Scientist: How does a small helical binder grip a surface rich in oily side chains while satisfying the polar groups scattered among them? The target is a DUF5658 domain-containing protein from a Patescibacteria bacterium.

Target sequence: MRRSLLFLAVCSALDELVTFRNLSVGGVEFNPRVDWLISVNPLLYPLFDAAIIAVAWRMDRFLTDRQVETWIIWTASGLVRLLCFTFSLFY

Starting minibinder, our first baseline: SLAKHMRSLAKIPDLMPKAIAVKMENGEEPEGQKEIARLIKQIFSTIRNAIKDVAKGDKEIEEGLLTITAELISPAINYVKFLEANN

The two are predicted to dock like this:
Amino acid sequence: MRRSLLFLAVCSALDELVTFRNLSVGGVEFNPRVDWLISVNPLLYPLFDAAIIAVAWRMDRFLTDRQVETWIIWTASGLVRLLCFTFSLFY
Amino acid sequence: SLAKHMRSLAKIPDLMPKAIAVKMENGEEPEGQKEIARLIKQIFSTIRNAIKDVAKGDKEIEEGLLTITAELISPAINYVKFLEANN
């Protein structure tokens, strides 16, 4: 797995963990889709993220055959998830 | 642990549409939330431009990458839209 995809996966996991932490202390989930997934089954949120990351990994391997550089796309997406994590943790 | 999370979810009060930080009890609208939303929107624009740059001329690759990245950052997209709609 490419290092940029691993970074994205780690940032996504952090965002998931802080979401469950905030809910356990009476906080709220800001994202209506995430809130719906958790209300149906708390495991659906991690499974949804894992499925999307798996699709991204397959796309990355496909694009590697075409010699397309994808690292900036995955890194920037990971930064978005990291910002969500940081905001949810501190604010 | 799962049962604890489900009980916590059931105890969540009727929620305001606006973003509320876990540690803010008075419901104040902090300036930091708007700055974070603005930064996320800027990064969205950067991602879109990067996708167009790497997929140049191939609409199938462009649309595939746009779809995948939109779903990868979907938690942040809906968060930004939620803040703007309620601010």

Colleague: It has to match both shape and chemistry. All structures and outcomes here are computed, and no experiment confirms that any design binds.

Scientist: What does I20S do? The binder's Ile20, in helix 1, just grazes target Phe30.

Colleague: It scores about level with the baseline, which stays. Serine's contacts can't be placed reliably, but the isoleucine probably contributes little in this pose.

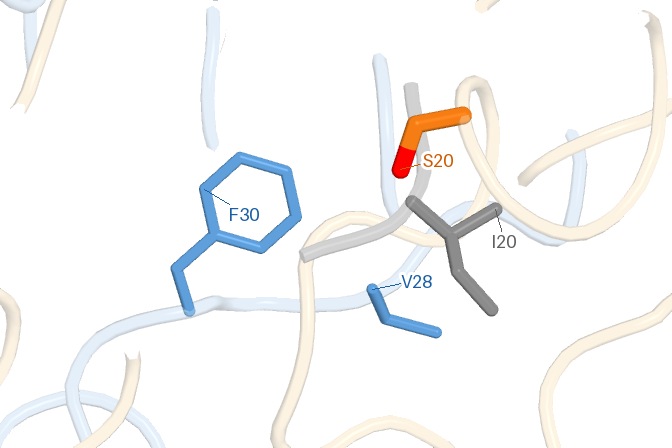
I20S overlaid on the baseline pose near target Val28 and Phe30, with the old side chain gray, the new one orange and target residues blue. Throughout, dashed lines are the polar contacts of just the one model drawn; the text goes by what most predictions agree on, which may be fewer bonds.

Scientist: And Y79F? Our Tyr79, in helix 3, rests against target Phe30 and Phe87.

Colleague: The prediction is essentially unchanged. The pose is uncertain, though keeping the ring while dropping its hydroxyl seems tolerable at this stage.

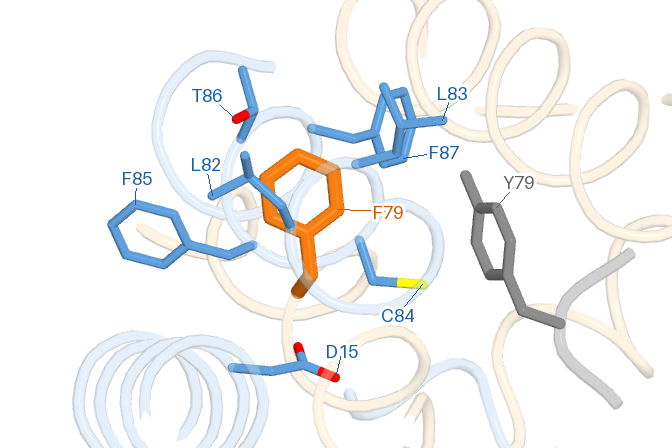
Y79F overlaid on the baseline pose near target Leu83, Cys84 and Phe87.

Scientist: L2T alters the start of helix 1, where our Leu2 has no lasting contact with the target.

Colleague: It comes out about even, without a dependable pose. There is apparently no contact for the smaller, more polar threonine to spoil.

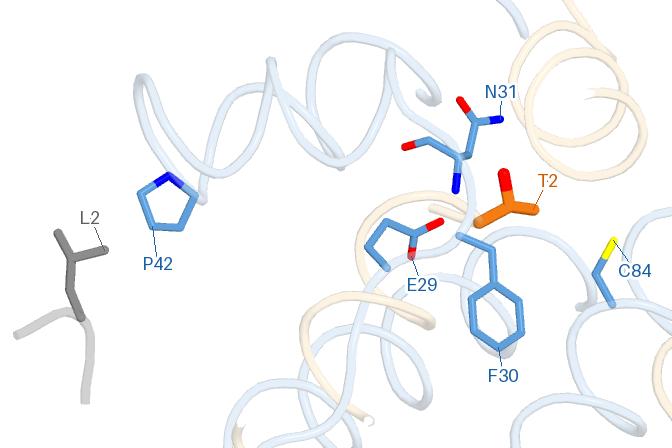
L2T overlaid on the baseline pose near target Glu29, Phe30 and Asn31.

Scientist: What about D58W? Our Asp58, in the loop before helix 3, forms a salt bridge with target Arg66.

Colleague: That scores below the baseline. The model can't settle on a pose, but a bulky, neutral tryptophan cannot keep the charge pairing, which may explain the loss.

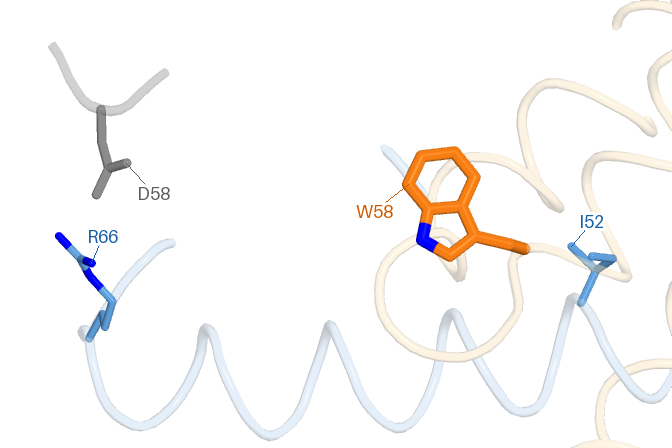
D58W overlaid on the baseline pose near target Ile52 and Arg66.

Scientist: How does L15M fare? Our Leu15, in helix 1, makes no consistent target contact.

Colleague: It scores much the same, and methionine stays off the interface too. The pose moves: our Leu65 gains target Ile73, while our Leu72 loses a backbone hydrogen bond to target Arg81. Those shifts may offset each other.

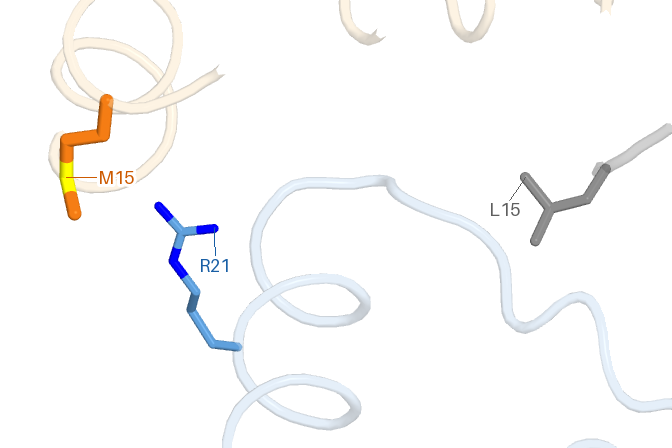
L15M near target Arg21, with the old binder overlaid on the new pose.

Scientist: And L15F, putting a ring in place of that same unengaged leucine?

Colleague: It is computed to be about neutral. Phenylalanine finds no regular partner either, so its extra surface presumably goes unused.

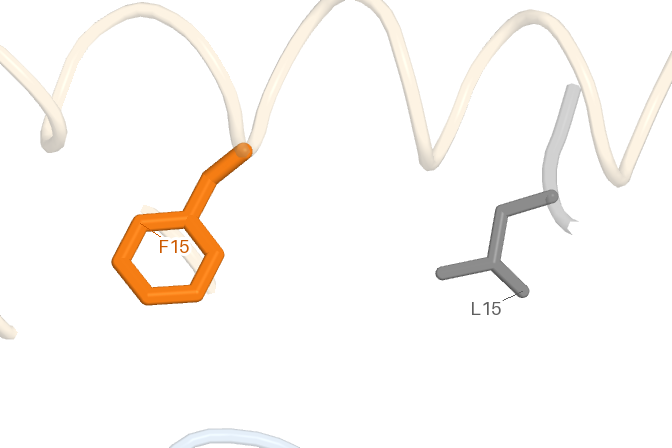
L15F, with the old binder overlaid on the new pose and no target residue close enough to draw.

Scientist: V22T replaces our Val22, another helix 1 residue without a stable target contact.

Colleague: The score hardly moves. Threonine resembles valine in shape, and its hydroxyl picks up nothing lasting on the target.

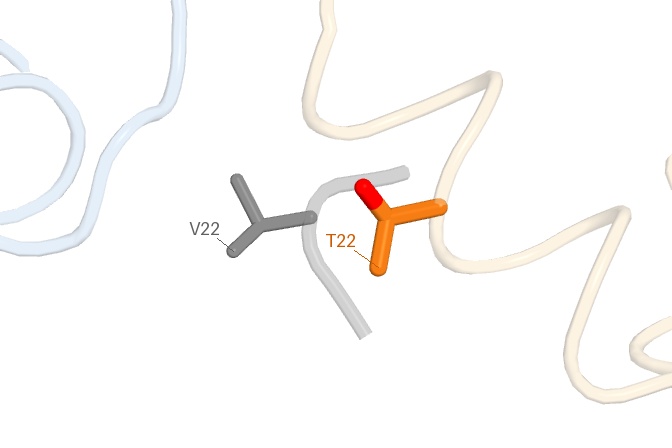
V22T, with the old binder overlaid on the new pose and no target residue within drawing range.

Scientist: What about E31L+A76M? Our Glu31, in helix 2, has no settled contact, and our Ala76, in helix 3, brushes target Val80 and Cys84.

Colleague: Together they come out level. With no trustworthy pose, neither new side chain can be judged, and the baseline stands.

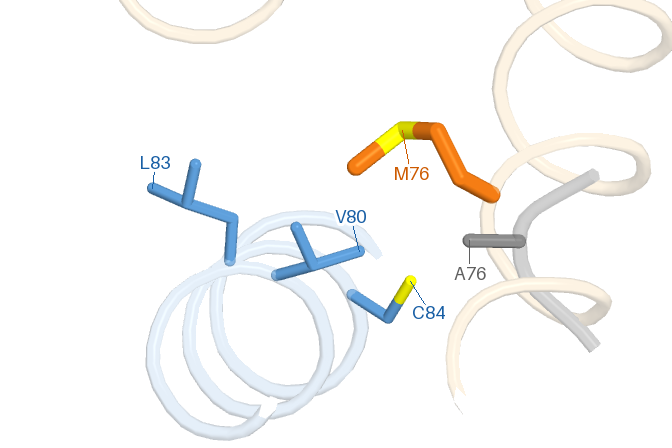
A76M near target Val80, Leu83 and Cys84.

Scientist: Does V22A matter, trimming the valine that sits off the interface?

Colleague: It scores about even, and alanine also stays out of contact. The pose shifts, parting our Leu72 from target Trp74 and our Pro75 from target Arg81. The contacts don't explain why that costs so little.

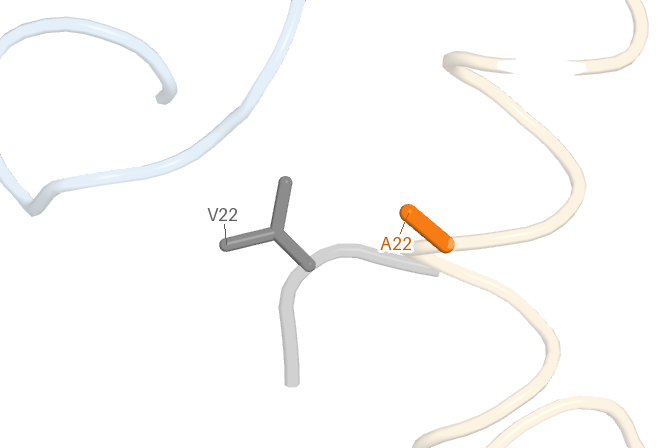
V22A, with the old binder overlaid on the new pose and no target residue near enough to show.

Scientist: Next is K23L. Our Lys23, in helix 1, holds no steady contact with the target.

Colleague: It comes out far ahead in the prediction and becomes the baseline. Leu23 packs against target Phe87 and Tyr91, aromatic surfaces that likely suit leucine better than a charged lysine. The pose shifts too: our Leu2, His5 and Leu9 now meet target Trp71, Ile72 and Thr75, respectively, while our Ile43 leaves target Ala76 and Val80. Recruiting helix 1 may account for much of the gain.

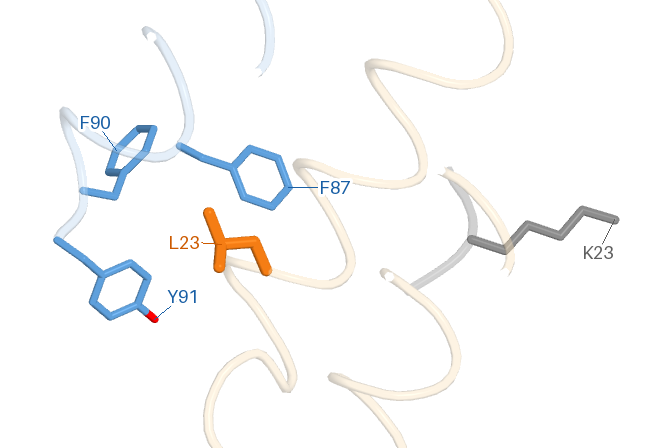
K23L near target Phe87, Phe90 and Tyr91, with the old binder overlaid on the new pose.

Scientist: On that baseline, what does V54E+Y79F do? Our Val54, in helix 2, touches target Val68, Glu69 and Ile73, and our Tyr79 still lies against target Phe30 and Phe87.

Colleague: The pair is computed to be unfavorable. Glu54 contacts target Glu69 and hydrogen-bonds to its backbone, but gives up target Val68 and Ile73. Phe79 keeps the tyrosine's partners, and our Leu2 loses target Trp71. Lost nonpolar packing could contribute, though this design can't separate the two changes.

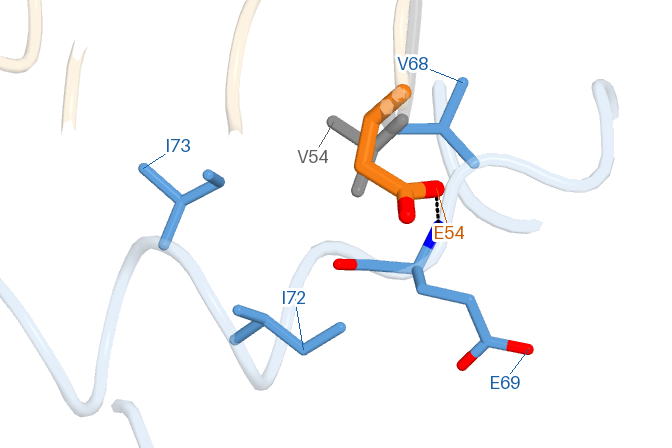
V54E near target Val68, Glu69, Ile72 and Ile73.

Scientist: Then what about Y79F alone, at that same contact with target Phe30 and Phe87?

Colleague: It scores below the baseline. The ring keeps target Phe87 but trades Phe30 for Tyr91. Since this change is neutral in the starting design, the hydroxyl may matter only in the shifted pose, although no hydrogen bond explains it. It also means V54E can't take all the blame for the pair.

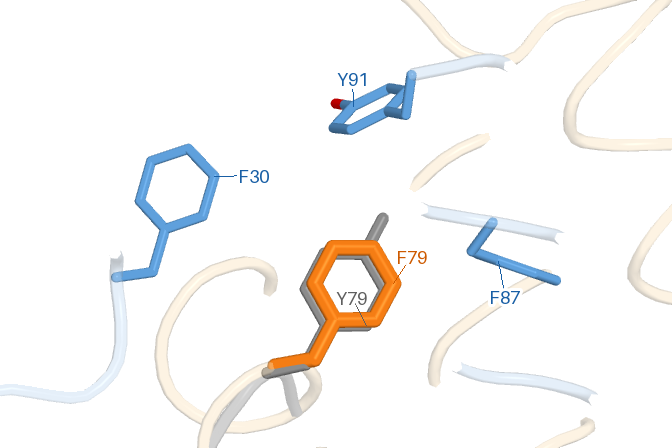
Y79F near target Phe30, Phe87 and Tyr91.

Scientist: How about P75N? Our Pro75, in helix 3, leans on target Arg81.

Colleague: That scores above the baseline and is carried forward. Asn75 hydrogen-bonds to target Asp15, Asn31 and Tyr45. Its amide can both donate and accept, which proline's side chain cannot, so it probably satisfies this polar cluster. Our Ser74 switches its hydrogen bond from target Arg33 to Asn31, and our Asn78 gains target Pro32. Among the losses is our Leu72's backbone bond to target Arg81.

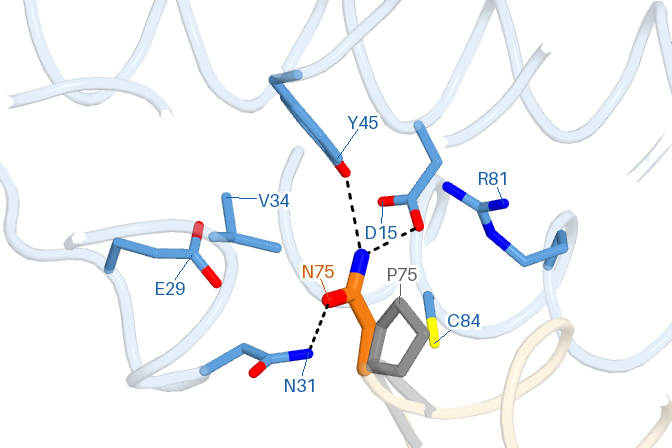
P75N among target Asp15, Asn31, Tyr45 and Arg81.

Scientist: Now E28R+S74E. Our Glu28, in the first loop, has no persistent contact, while our Ser74, in helix 3, has that bond to target Asn31.

Colleague: It comes out behind in the prediction, so both are dropped. Glu74 keeps the bond and adds a salt bridge to target Arg33, while Arg28 only skims target Tyr91. Our Asn78 loses target Pro32, but other contacts appear, so the cause is unclear. An added salt bridge doesn't guarantee a better score.

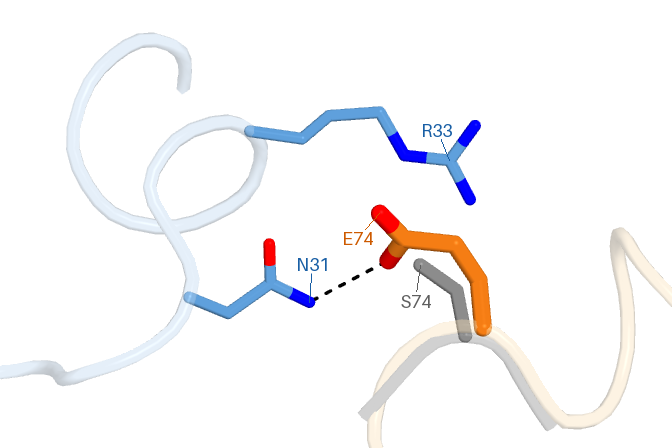
S74E beside target Asn31 and Arg33.

Scientist: What happens with I73H+A76L, both in helix 3? Our Ile73 sits against target Ser77 and Val80, and our Ala76 scarcely reaches target Val80 and Cys84.

Colleague: The pair is computed to be favorable and joins the baseline. His73 keeps the isoleucine's packing and adds a hydrogen bond to target Ser77. Leu76 fits against target Val80, Cys84 and Phe87, and our Ile40 also gains target Phe87. Pairing a hydroxyl and filling nonpolar space could both help, but neither change is isolated. The level result with E31L+A76M cautions against crediting size alone.

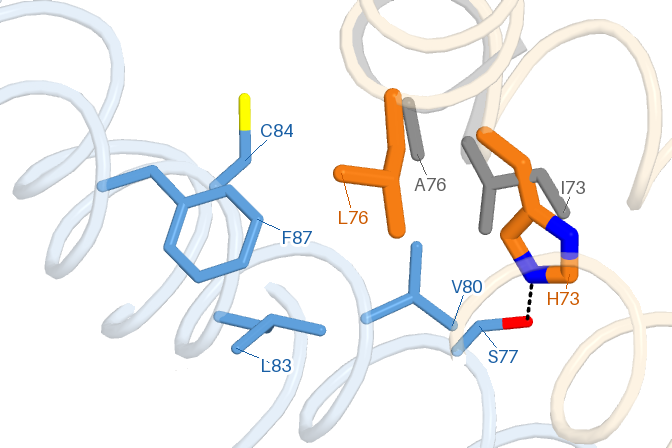
I73H+A76L near target Ser77, Val80, Cys84 and Phe87.

Scientist: And I61D? Our Ile61, early in helix 3, nestles against target Leu63 and Val68.

Colleague: It scores far below the baseline, and no reliable pose emerges. Aspartate likely removes hydrophobic packing and puts a charge where these oily neighbors can't compensate for its lost water.

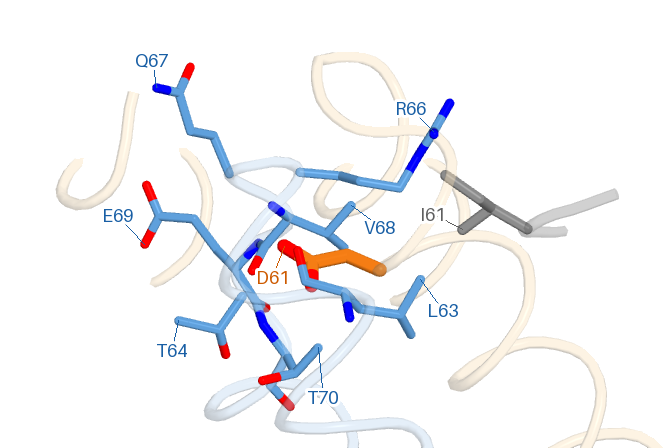
I61D overlaid on the baseline pose near target Leu63, Arg66 and Val68.

Scientist: What does N75W do, given our Asn75's hydrogen bonds to target Asp15, Asn31 and Tyr45?

Colleague: It comes out behind. Trp75 lies against target Phe30, Cys84 and Phe87 instead. Our Tyr79 gains a hydrogen bond to target Tyr91, but other packing goes, including our Leu72 on target Trp74. Like proline, tryptophan lacks asparagine's side-chain network, which seems worth more here than added bulk.

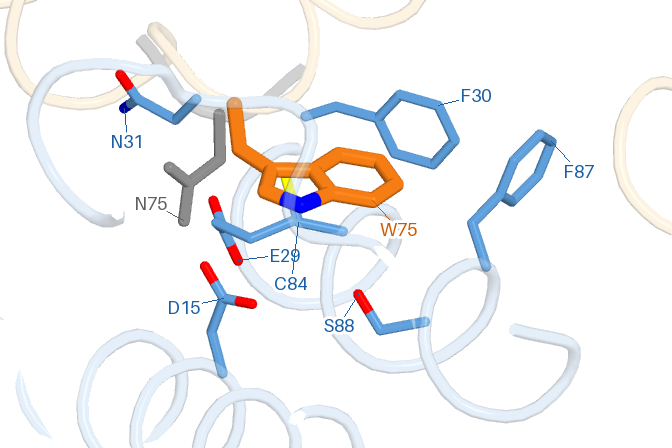
N75W near target Asp15, Phe30, Asn31, Cys84 and Phe87.

Scientist: Which design is best overall?

Colleague: The one carrying K23L+I73H+P75N+A76L. It scores far above the start, with a confidently predicted interface.

Its sequence: SLAKHMRSLAKIPDLMPKAIAVLMENGEEPEGQKEIARLIKQIFSTIRNAIKDVAKGDKEIEEGLLTITAELHSNLINYVKFLEANN

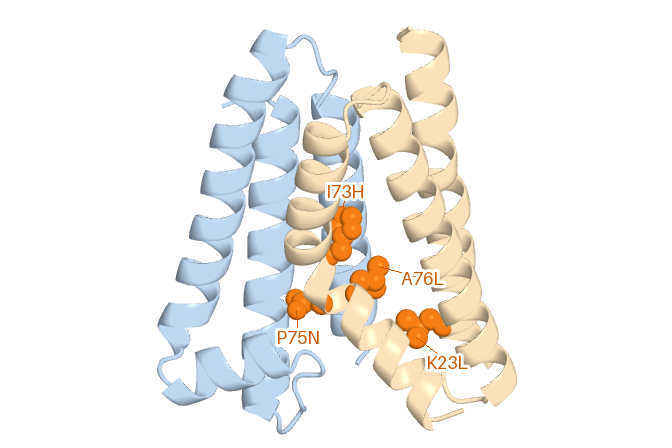
The final complex, with the target pale blue, the binder pale orange and side chains that differ from the start as orange spheres.

Scientist: So what does this target want from a binder?

Colleague: The predictions favor broad nonpolar packing with well-placed polar partners. On the binder, Leu23 meets target Phe87 and appears to bring helix 1 alongside the target. Ile61 covers target Leu63 and Val68, while Ile68 and Leu72, never varied, lie against target Trp74 and its neighbors. Binder position 75 favors asparagine, facing target Asp15, Asn31 and Tyr45. Our His73 and Leu76 are favored as a pair, supplying a hydrogen bond and hydrophobic filling, and in this pose binder position 79 prefers tyrosine to phenylalanine.

The predictions argue against a charge at binder position 61, and against tryptophan replacing our Asn75 or, in the starting pose, our salt-bridging Asp58. The changes at binder positions 15 and 22, which stay off the interface, offer no computed gain.